The target is a carrier domain-containing protein from Bacillota, or possibly one domain of it. Its site spans helices and loops, and mixes hydrophobic side chains with many acidic ones.

Target sequence: MLDELYGIIAEVCYFEKEEMHPALSVADDLAVSSVMIVEMIAMIETRLGFNVEEQVDELISCETLGEMTALVARLGKAYAAAQAMSGR

Starting design, a 72-residue minibinder: SAWSLYSPAQRRAIRRALHEEAMRKLTRLAERYLSLLEELRNASPEDAEEVERKYQEARRELIAYVARIRAQ

Backbone model:
Amino acid sequence: MLDELYGIIAEVCYFEKEEMHPALSVADDLAVSSVMIVEMIAMIETRLGFNVEEQVDELISCETLGEMTALVARLGKAYAAAQAMSGR
Amino acid sequence: SAWSLYSPAQRRAIRRALHEEAMRKLTRLAERYLSLLEELRNASPEDAEEVERKYQEARRELIAYVARIRAQ
Repeated sequence: MLDELYGIIAEVCYFEKEEMHPALSVADDLAVSSVMIVEMIAMIETRLGFNVEEQVDELISCETLGEMTALVARLGKAYAAAQAMSGR
Repeated sequence: SAWSLYSPAQRRAIRRALHEEAMRKLTRLAERYLSLLEELRNASPEDAEEVERKYQEARRELIAYVARIRAQ
């Protein structure tokens, strides 16, 4: 999950994946705009199969890459758990 | 290909230039999506259904467009 999220975020920001670490500032280091957050949400849905748009305001409010990826990872785990239960 | 001869910064600049037109359209779609999301949050009961319709249309277009431009 985390490696895939770093790849998505690096692609949106035009960074190298090797530059990604949790202390990076979303605003100051990555220069993430709200438009880029929306793009990330769409890419997470298309590539990873889950939707985080209900948390768009929380994602915009993240200060660090670590906060942003932790939020997305938590939501992805919740989705995967729900899918396993519904697949019965 | 000569791609490996470029520096990381040169490759980043080339990727940005190739995506410039797509990124301009993405920006318009994303800004419309965010604007409608805010409008929906503030909509009166009289307006909520129409604003919801516009929001869902913008959302569908945004997701479809991102899937198209990033599949390359």

The binder's first helix reaches target Tyr14, Val35, Val38 and Asp57, while its second meets target Glu39, Ala42, Met43, Glu45 and Glu53. All structures and binding changes are computed predictions, unconfirmed by measurement. Each mutant is made from, and compared with, the best design so far, called the incumbent.

Mutant 1, R70K, is predicted to be favorable for binding. In the second helix, binder Arg70 forms salt bridges with target Glu11 and Glu39 and rests against Met43. Lysine gives up Glu11 but keeps the other partners and now packs against Glu39, suggesting that a shorter cation fits this acid better. R70K is carried forward.

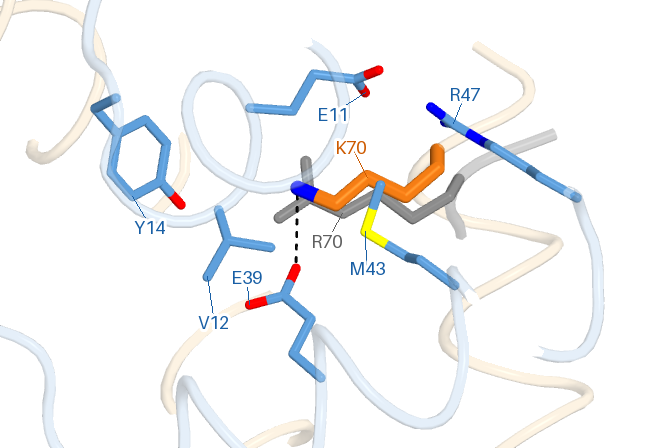
R70K, with the old side chain in gray, the new in orange, and target residues including Glu11, Glu39 and Met43 in blue. Dashes in these pictures mark polar contacts in a single prediction; only those that persist from model to model count as bonds in the text.

With K70I, mutant 2, predicted binding deteriorates sharply versus the incumbent. No reliable bound arrangement emerges. Isoleucine cannot replace the salt bridge from binder Lys70 to target Glu39, and hydrophobic bulk near target Met43 apparently does not compensate. Lys70 stays.

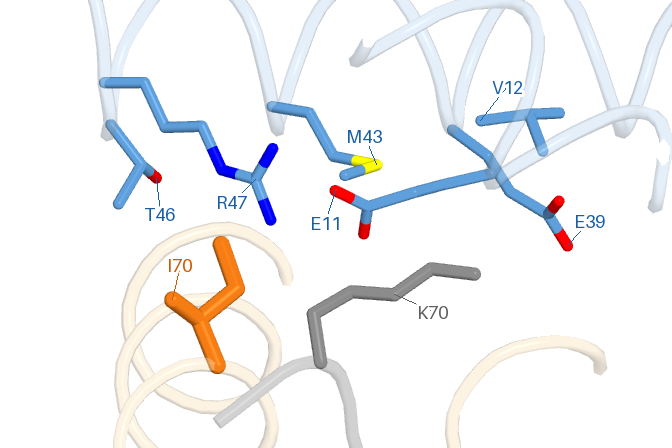
K70I beside target Glu39, Met43 and Thr46.

If the binder acquires L34Y+I69V, mutant 3, the complex is expected to be about as stable as before. In the first helix, Tyr34 keeps leucine's contacts with target Val38 and Val56 and adds a hydrogen bond to the backbone of target Ser34. Binder Ala30 loses target Val38, however, and position 69 loses its marginal contact with target Glu39. Gains and losses may cancel, and neither edit is kept.

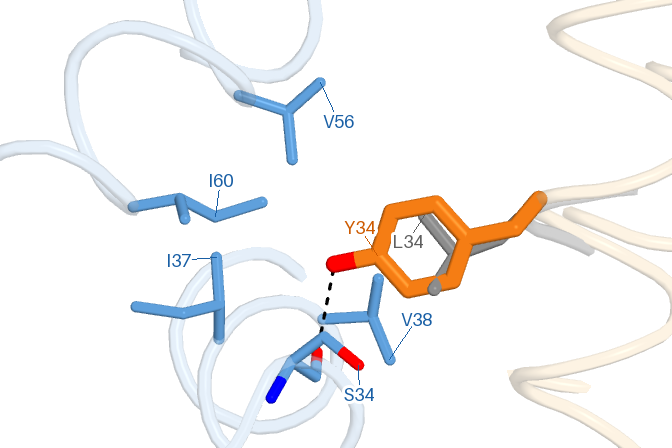
L34Y among target Ser34, Val38 and Val56.

Mutant 4, R15K+D47E, is predicted to perform better than the incumbent. Binder Arg15 has no persistent partner in the incumbent, whereas Lys15 lies against target Tyr14 and pairs with Glu16 in the same loop. Binder position 47 makes no lasting contact before or after, so Lys15 is the likelier contributor, although the edits are not separated. Both are adopted.

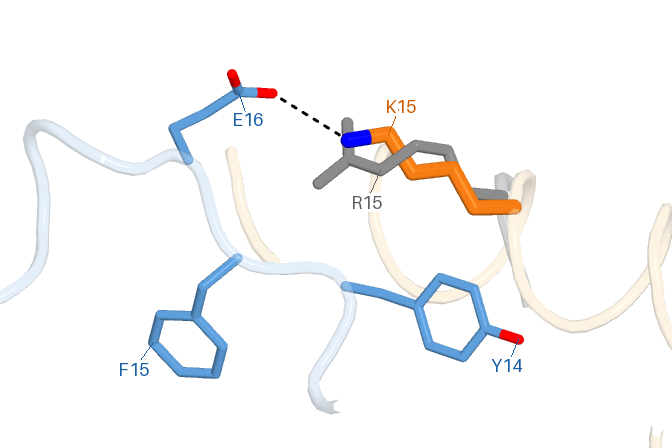
R15K at target Tyr14, Phe15 and Glu16.

The computed verdict on K70N, mutant 5, is greatly reduced binding. Asparagine hydrogen-bonds to target Arg47 but abandons Glu39 and Met43. Binder Val66 also loses target Glu39, and binder Arg16 releases the backbone of target Cys13. A short neutral amide seems a poor substitute for lysine's reach and charge, and the edit is dropped.

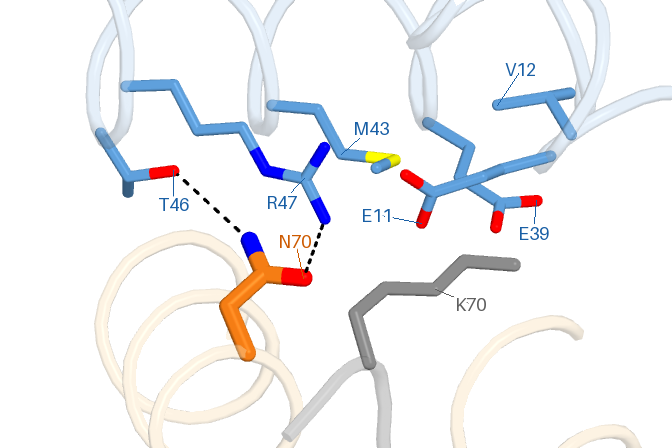
K70N near target Glu39, Met43 and Arg47.

Mutant 6, R16K, has essentially no predicted effect. Lysine preserves the first helix's packing against target Tyr14 at this position but loses arginine's hydrogen bond to the target Cys13 backbone. That bond therefore appears to contribute little. The incumbent retains Arg16.

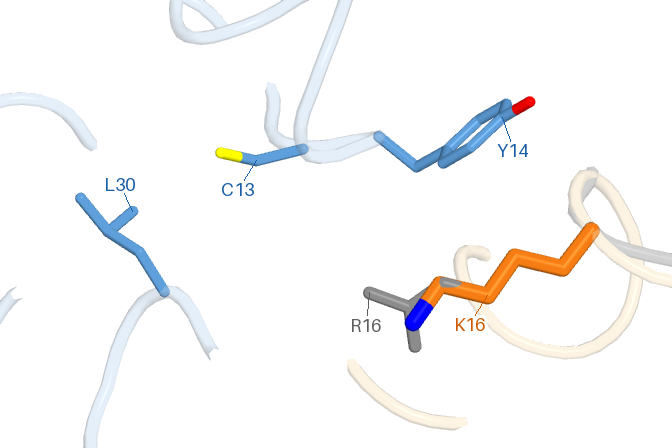
R16K with target Cys13, Tyr14 and Leu30.

With R16M+V66T, mutant 7, modelled binding falls far below the incumbent's. Binder Met16 holds neither Cys13 nor Tyr14 of the target. Thr66, similar to valine in shape but polar, keeps target Ala42 and loses Glu39 and Met43. Contacts shift nearby: binder Pro8 and Arg11 engage target Phe15 and Tyr14, respectively, while binder Arg12 leaves target Phe15 and Glu19. Either edit could be responsible, and both are discarded.

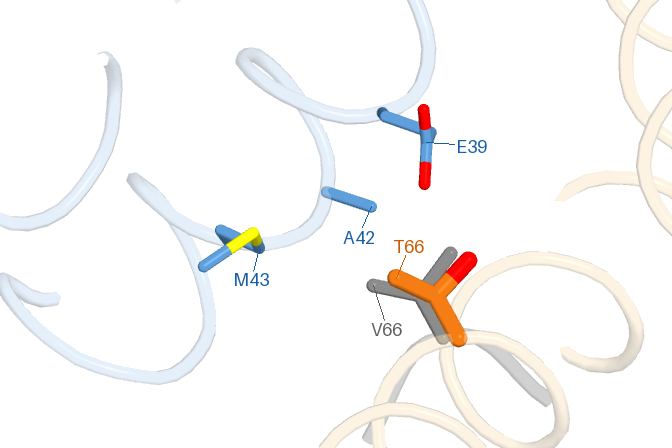
V66T facing target Glu39, Ala42 and Met43.

Should the binder acquire L34M+R59L, mutant 8, the complex is expected to be much less stable. Binder Leu34 contacts target Val38, and binder Arg59 pairs with target Glu45 and Glu53, but the mutant cannot be placed with confidence. Removing a cation from between these acids is a plausible cause, though methionine may share the blame. The incumbent stands.

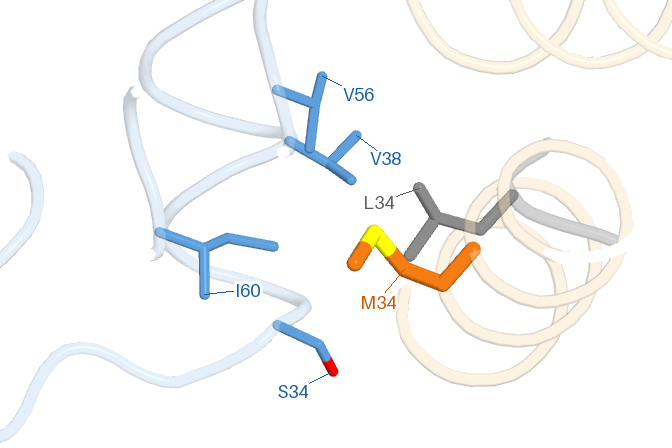
L34M near target Ser34, Val38 and Val56.

Mutant 9, K70D, performs far worse than the incumbent in the prediction. Aspartate forms a salt bridge with target Arg47 but sits near the like charge of target Glu11. Lysine's contacts with target Glu39 and Met43 vanish, as does binder Val66's contact with Glu39. Together with the isoleucine and asparagine results, this suggests that position 70 needs a long, positive side chain. Lys70 remains.

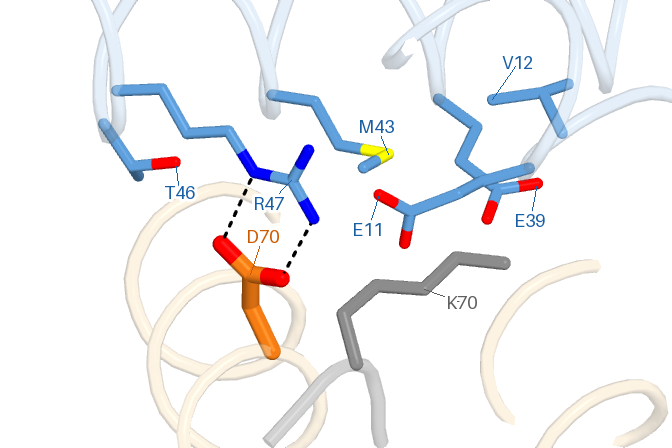
K70D among target Glu11, Glu39 and Arg47.

The predicted verdict on T27G+I63H, mutant 10, is improved binding. Binder position 27 only grazes target Val35 in either form, while His63 packs against target Ala42 and Glu45, which isoleucine hardly reaches. Binder Tyr33 and Leu37 gain packing against target Glu53, and binder Arg41 pairs with target Glu54, although binder Arg59 loses Glu53. A polar ring may suit this partly acidic surface, but its contribution is not isolated. Both edits enter the incumbent.

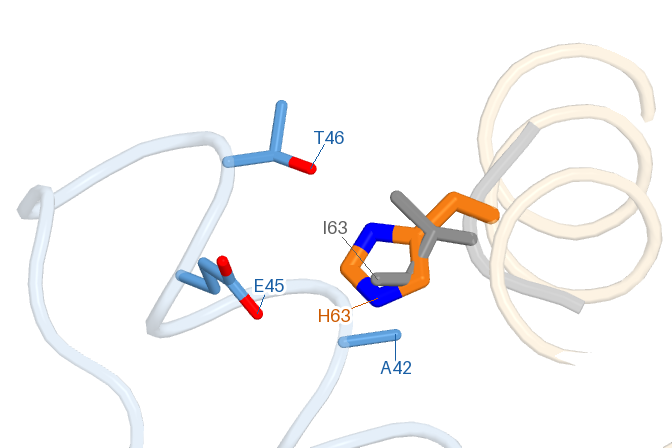
I63H against target Ala42, Glu45 and Thr46.

Mutant 11, R12K+Y33N, is computed to be strongly unfavorable. Binder Arg12 lies against target Tyr14 and Phe15 and pairs with Glu19, while binder Tyr33 covers target Val38 and hydrogen-bonds to Glu53. The mutant has no dependable placement, so its contacts are unknown. Losing the flat guanidinium group, the aromatic ring or both could explain the result, and neither edit is retained.

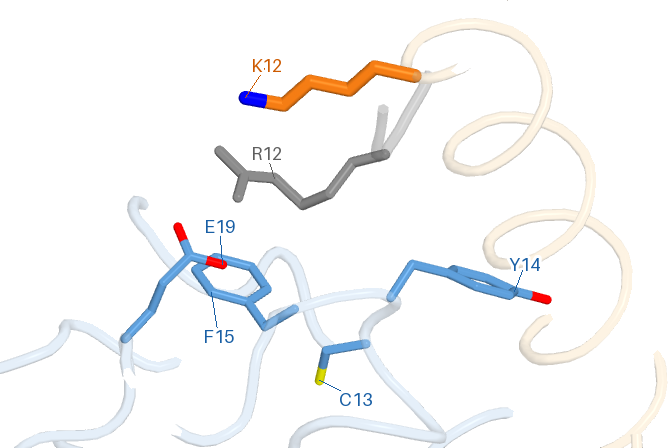
R12K, overlaid on the earlier design's pose, with target Tyr14, Phe15 and Glu19.

With R59K, mutant 12, predicted binding improves over the incumbent. Arginine and lysine each form a salt bridge from the second helix to target Glu45, so the contacts do not explain the gain. Lys59 is carried forward.

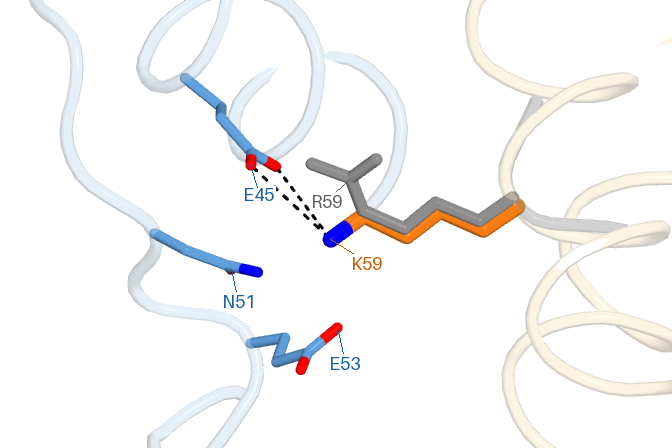
R59K beside target Glu45, Asn51 and Glu53.

Assuming the binder acquires R12T+K59L, mutant 13, the modelled complex is far less stable. No convincing binding geometry is found. Threonine lacks the reach and charge that binder Arg12 brings to target Tyr14, Phe15 and Glu19, and leucine cannot pair with target Glu45. Leu59 again accompanies a large loss, but again alongside another edit. Both are rejected.

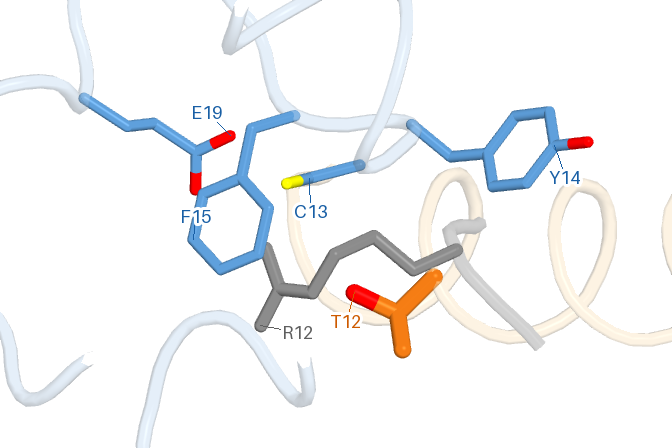
R12T, superimposed on the earlier design's pose, with target Tyr14, Phe15 and Glu19.

Mutant 14, L37F+I69M, is predicted to perform worse than the incumbent. Binder Phe37 extends leucine's contact with target Glu53 to Glu54, while binder position 69 still only brushes target Glu39. Binder His63 gains a hydrogen bond to target Thr46, but binder Lys15 loses its salt bridge with target Glu16. Extra nonpolar surface against acids may not repay that loss, and the incumbent is unchanged.

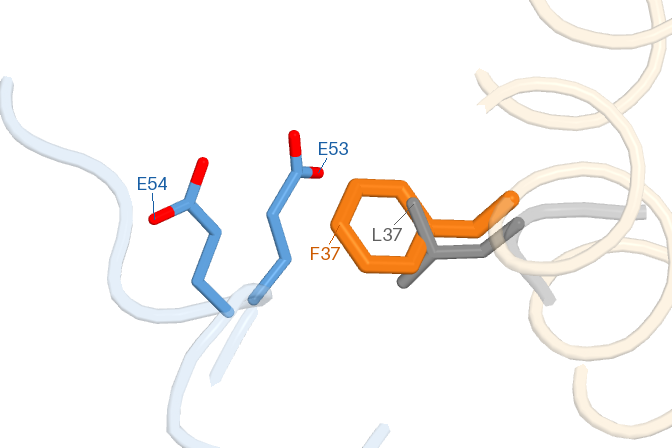
L37F next to target Glu53 and Glu54.

The computed verdict on A30E+I69L, mutant 15, is much weaker binding. Binder Ala30 sits against target Val38, whereas binder Ile69 is peripheral, and the mutant's position on the target is uncertain. Crowding a larger, negative side chain against a hydrophobic patch is the likelier problem, though A30E is not tested alone. Neither edit is kept.

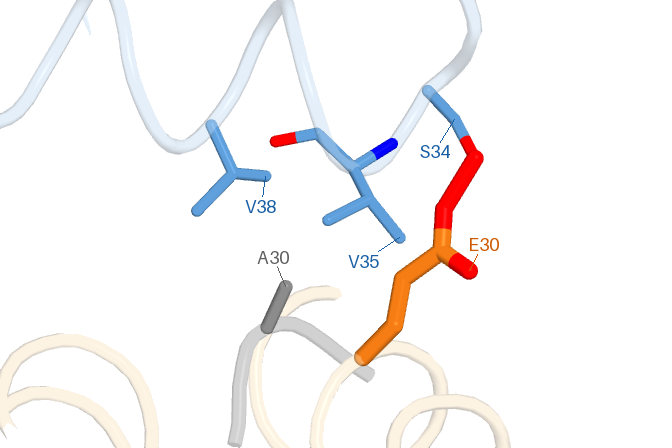
A30E facing target Ser34, Val35 and Val38.

Mutant 16, Y55F+L62V, is favorable in the prediction. In the second helix, Phe55 trades tyrosine's hydrogen bond to target Glu53 for packing, and the smaller Val62 still reaches target Val38. Binder Arg11 gains a salt bridge with target Glu16, and binder Arg41 engages target Asp57 and the Glu54 backbone. Binder Tyr33 and Leu37 stop packing against Glu53, and binder Arg16 loses a hydrogen bond to the target Leu30 backbone. Smaller side chains may let the helices settle differently. The pair is adopted.

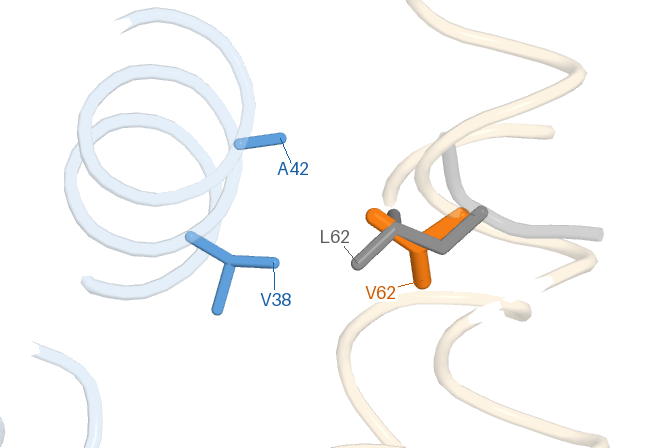
L62V beside target Val38 and Ala42.

With R41Q+V62L, mutant 17, predicted binding deteriorates versus the incumbent. Binder Gln41 loses arginine's hold on target Glu54 and Asp57, while the restored Leu62 keeps target Val38. Binder Arg16 and Leu37 regain target Leu30 and Glu53, respectively, but binder Arg11 loses target Glu16. Lost charge, restored bulk or both may matter, and the edits are set aside.

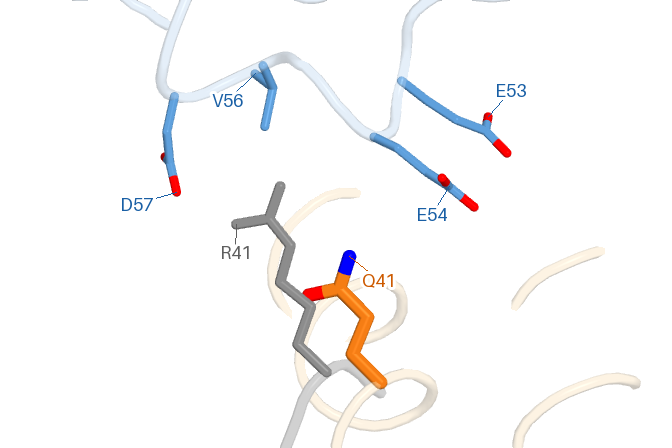
R41Q near target Glu54, Val56 and Asp57.

The best design overall is mutant 16, which carries R15K+T27G+D47E+Y55F+R59K+L62V+I63H+R70K. It is predicted to bind far better than the starting design, with a confidently modelled interface.

Final sequence: SAWSLYSPAQRRAIKRALHEEAMRKLGRLAERYLSLLEELRNASPEEAEEVERKFQEAKREVHAYVARIKAQ

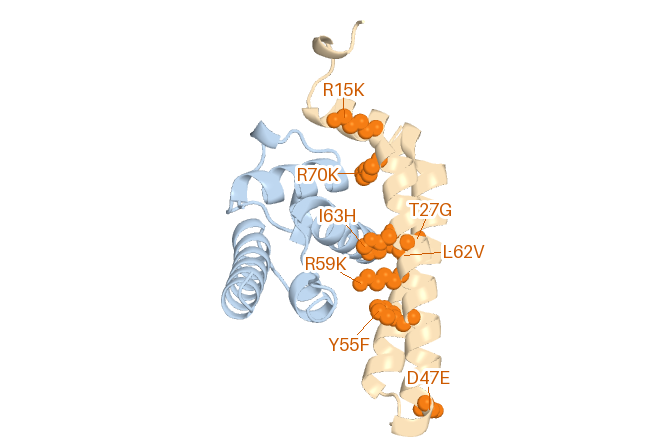
The final complex, with the target in pale blue, the binder in pale orange, and side chains that differ from the start as orange spheres.

The predictions favor a compact hydrophobic center surrounded by positive charges. Binder Leu26, Ala30, Tyr33, Leu34 and Val62 cover the patch formed by target Val35 and Val38, with binder His63 on target Ala42, Val66 on target Met43 and Phe55 on target Glu53. Single edits support lysine over arginine at binder position 70, facing target Glu39, and at position 59, facing target Glu45. Paired edits suggest, less firmly, keeping binder Arg12 and Lys15 around target Tyr14, Glu16 and Glu19, and binder Arg41 by target Asp57. Either arginine or lysine serves at binder position 16.

The predictions most clearly disfavor isoleucine, asparagine or aspartate at binder position 70. On evidence from combined edits only, they also argue against removing the binder's positive charge at 12, 16, 41 or 59, placing an acid at 30, or putting small polar side chains at 33 or 66.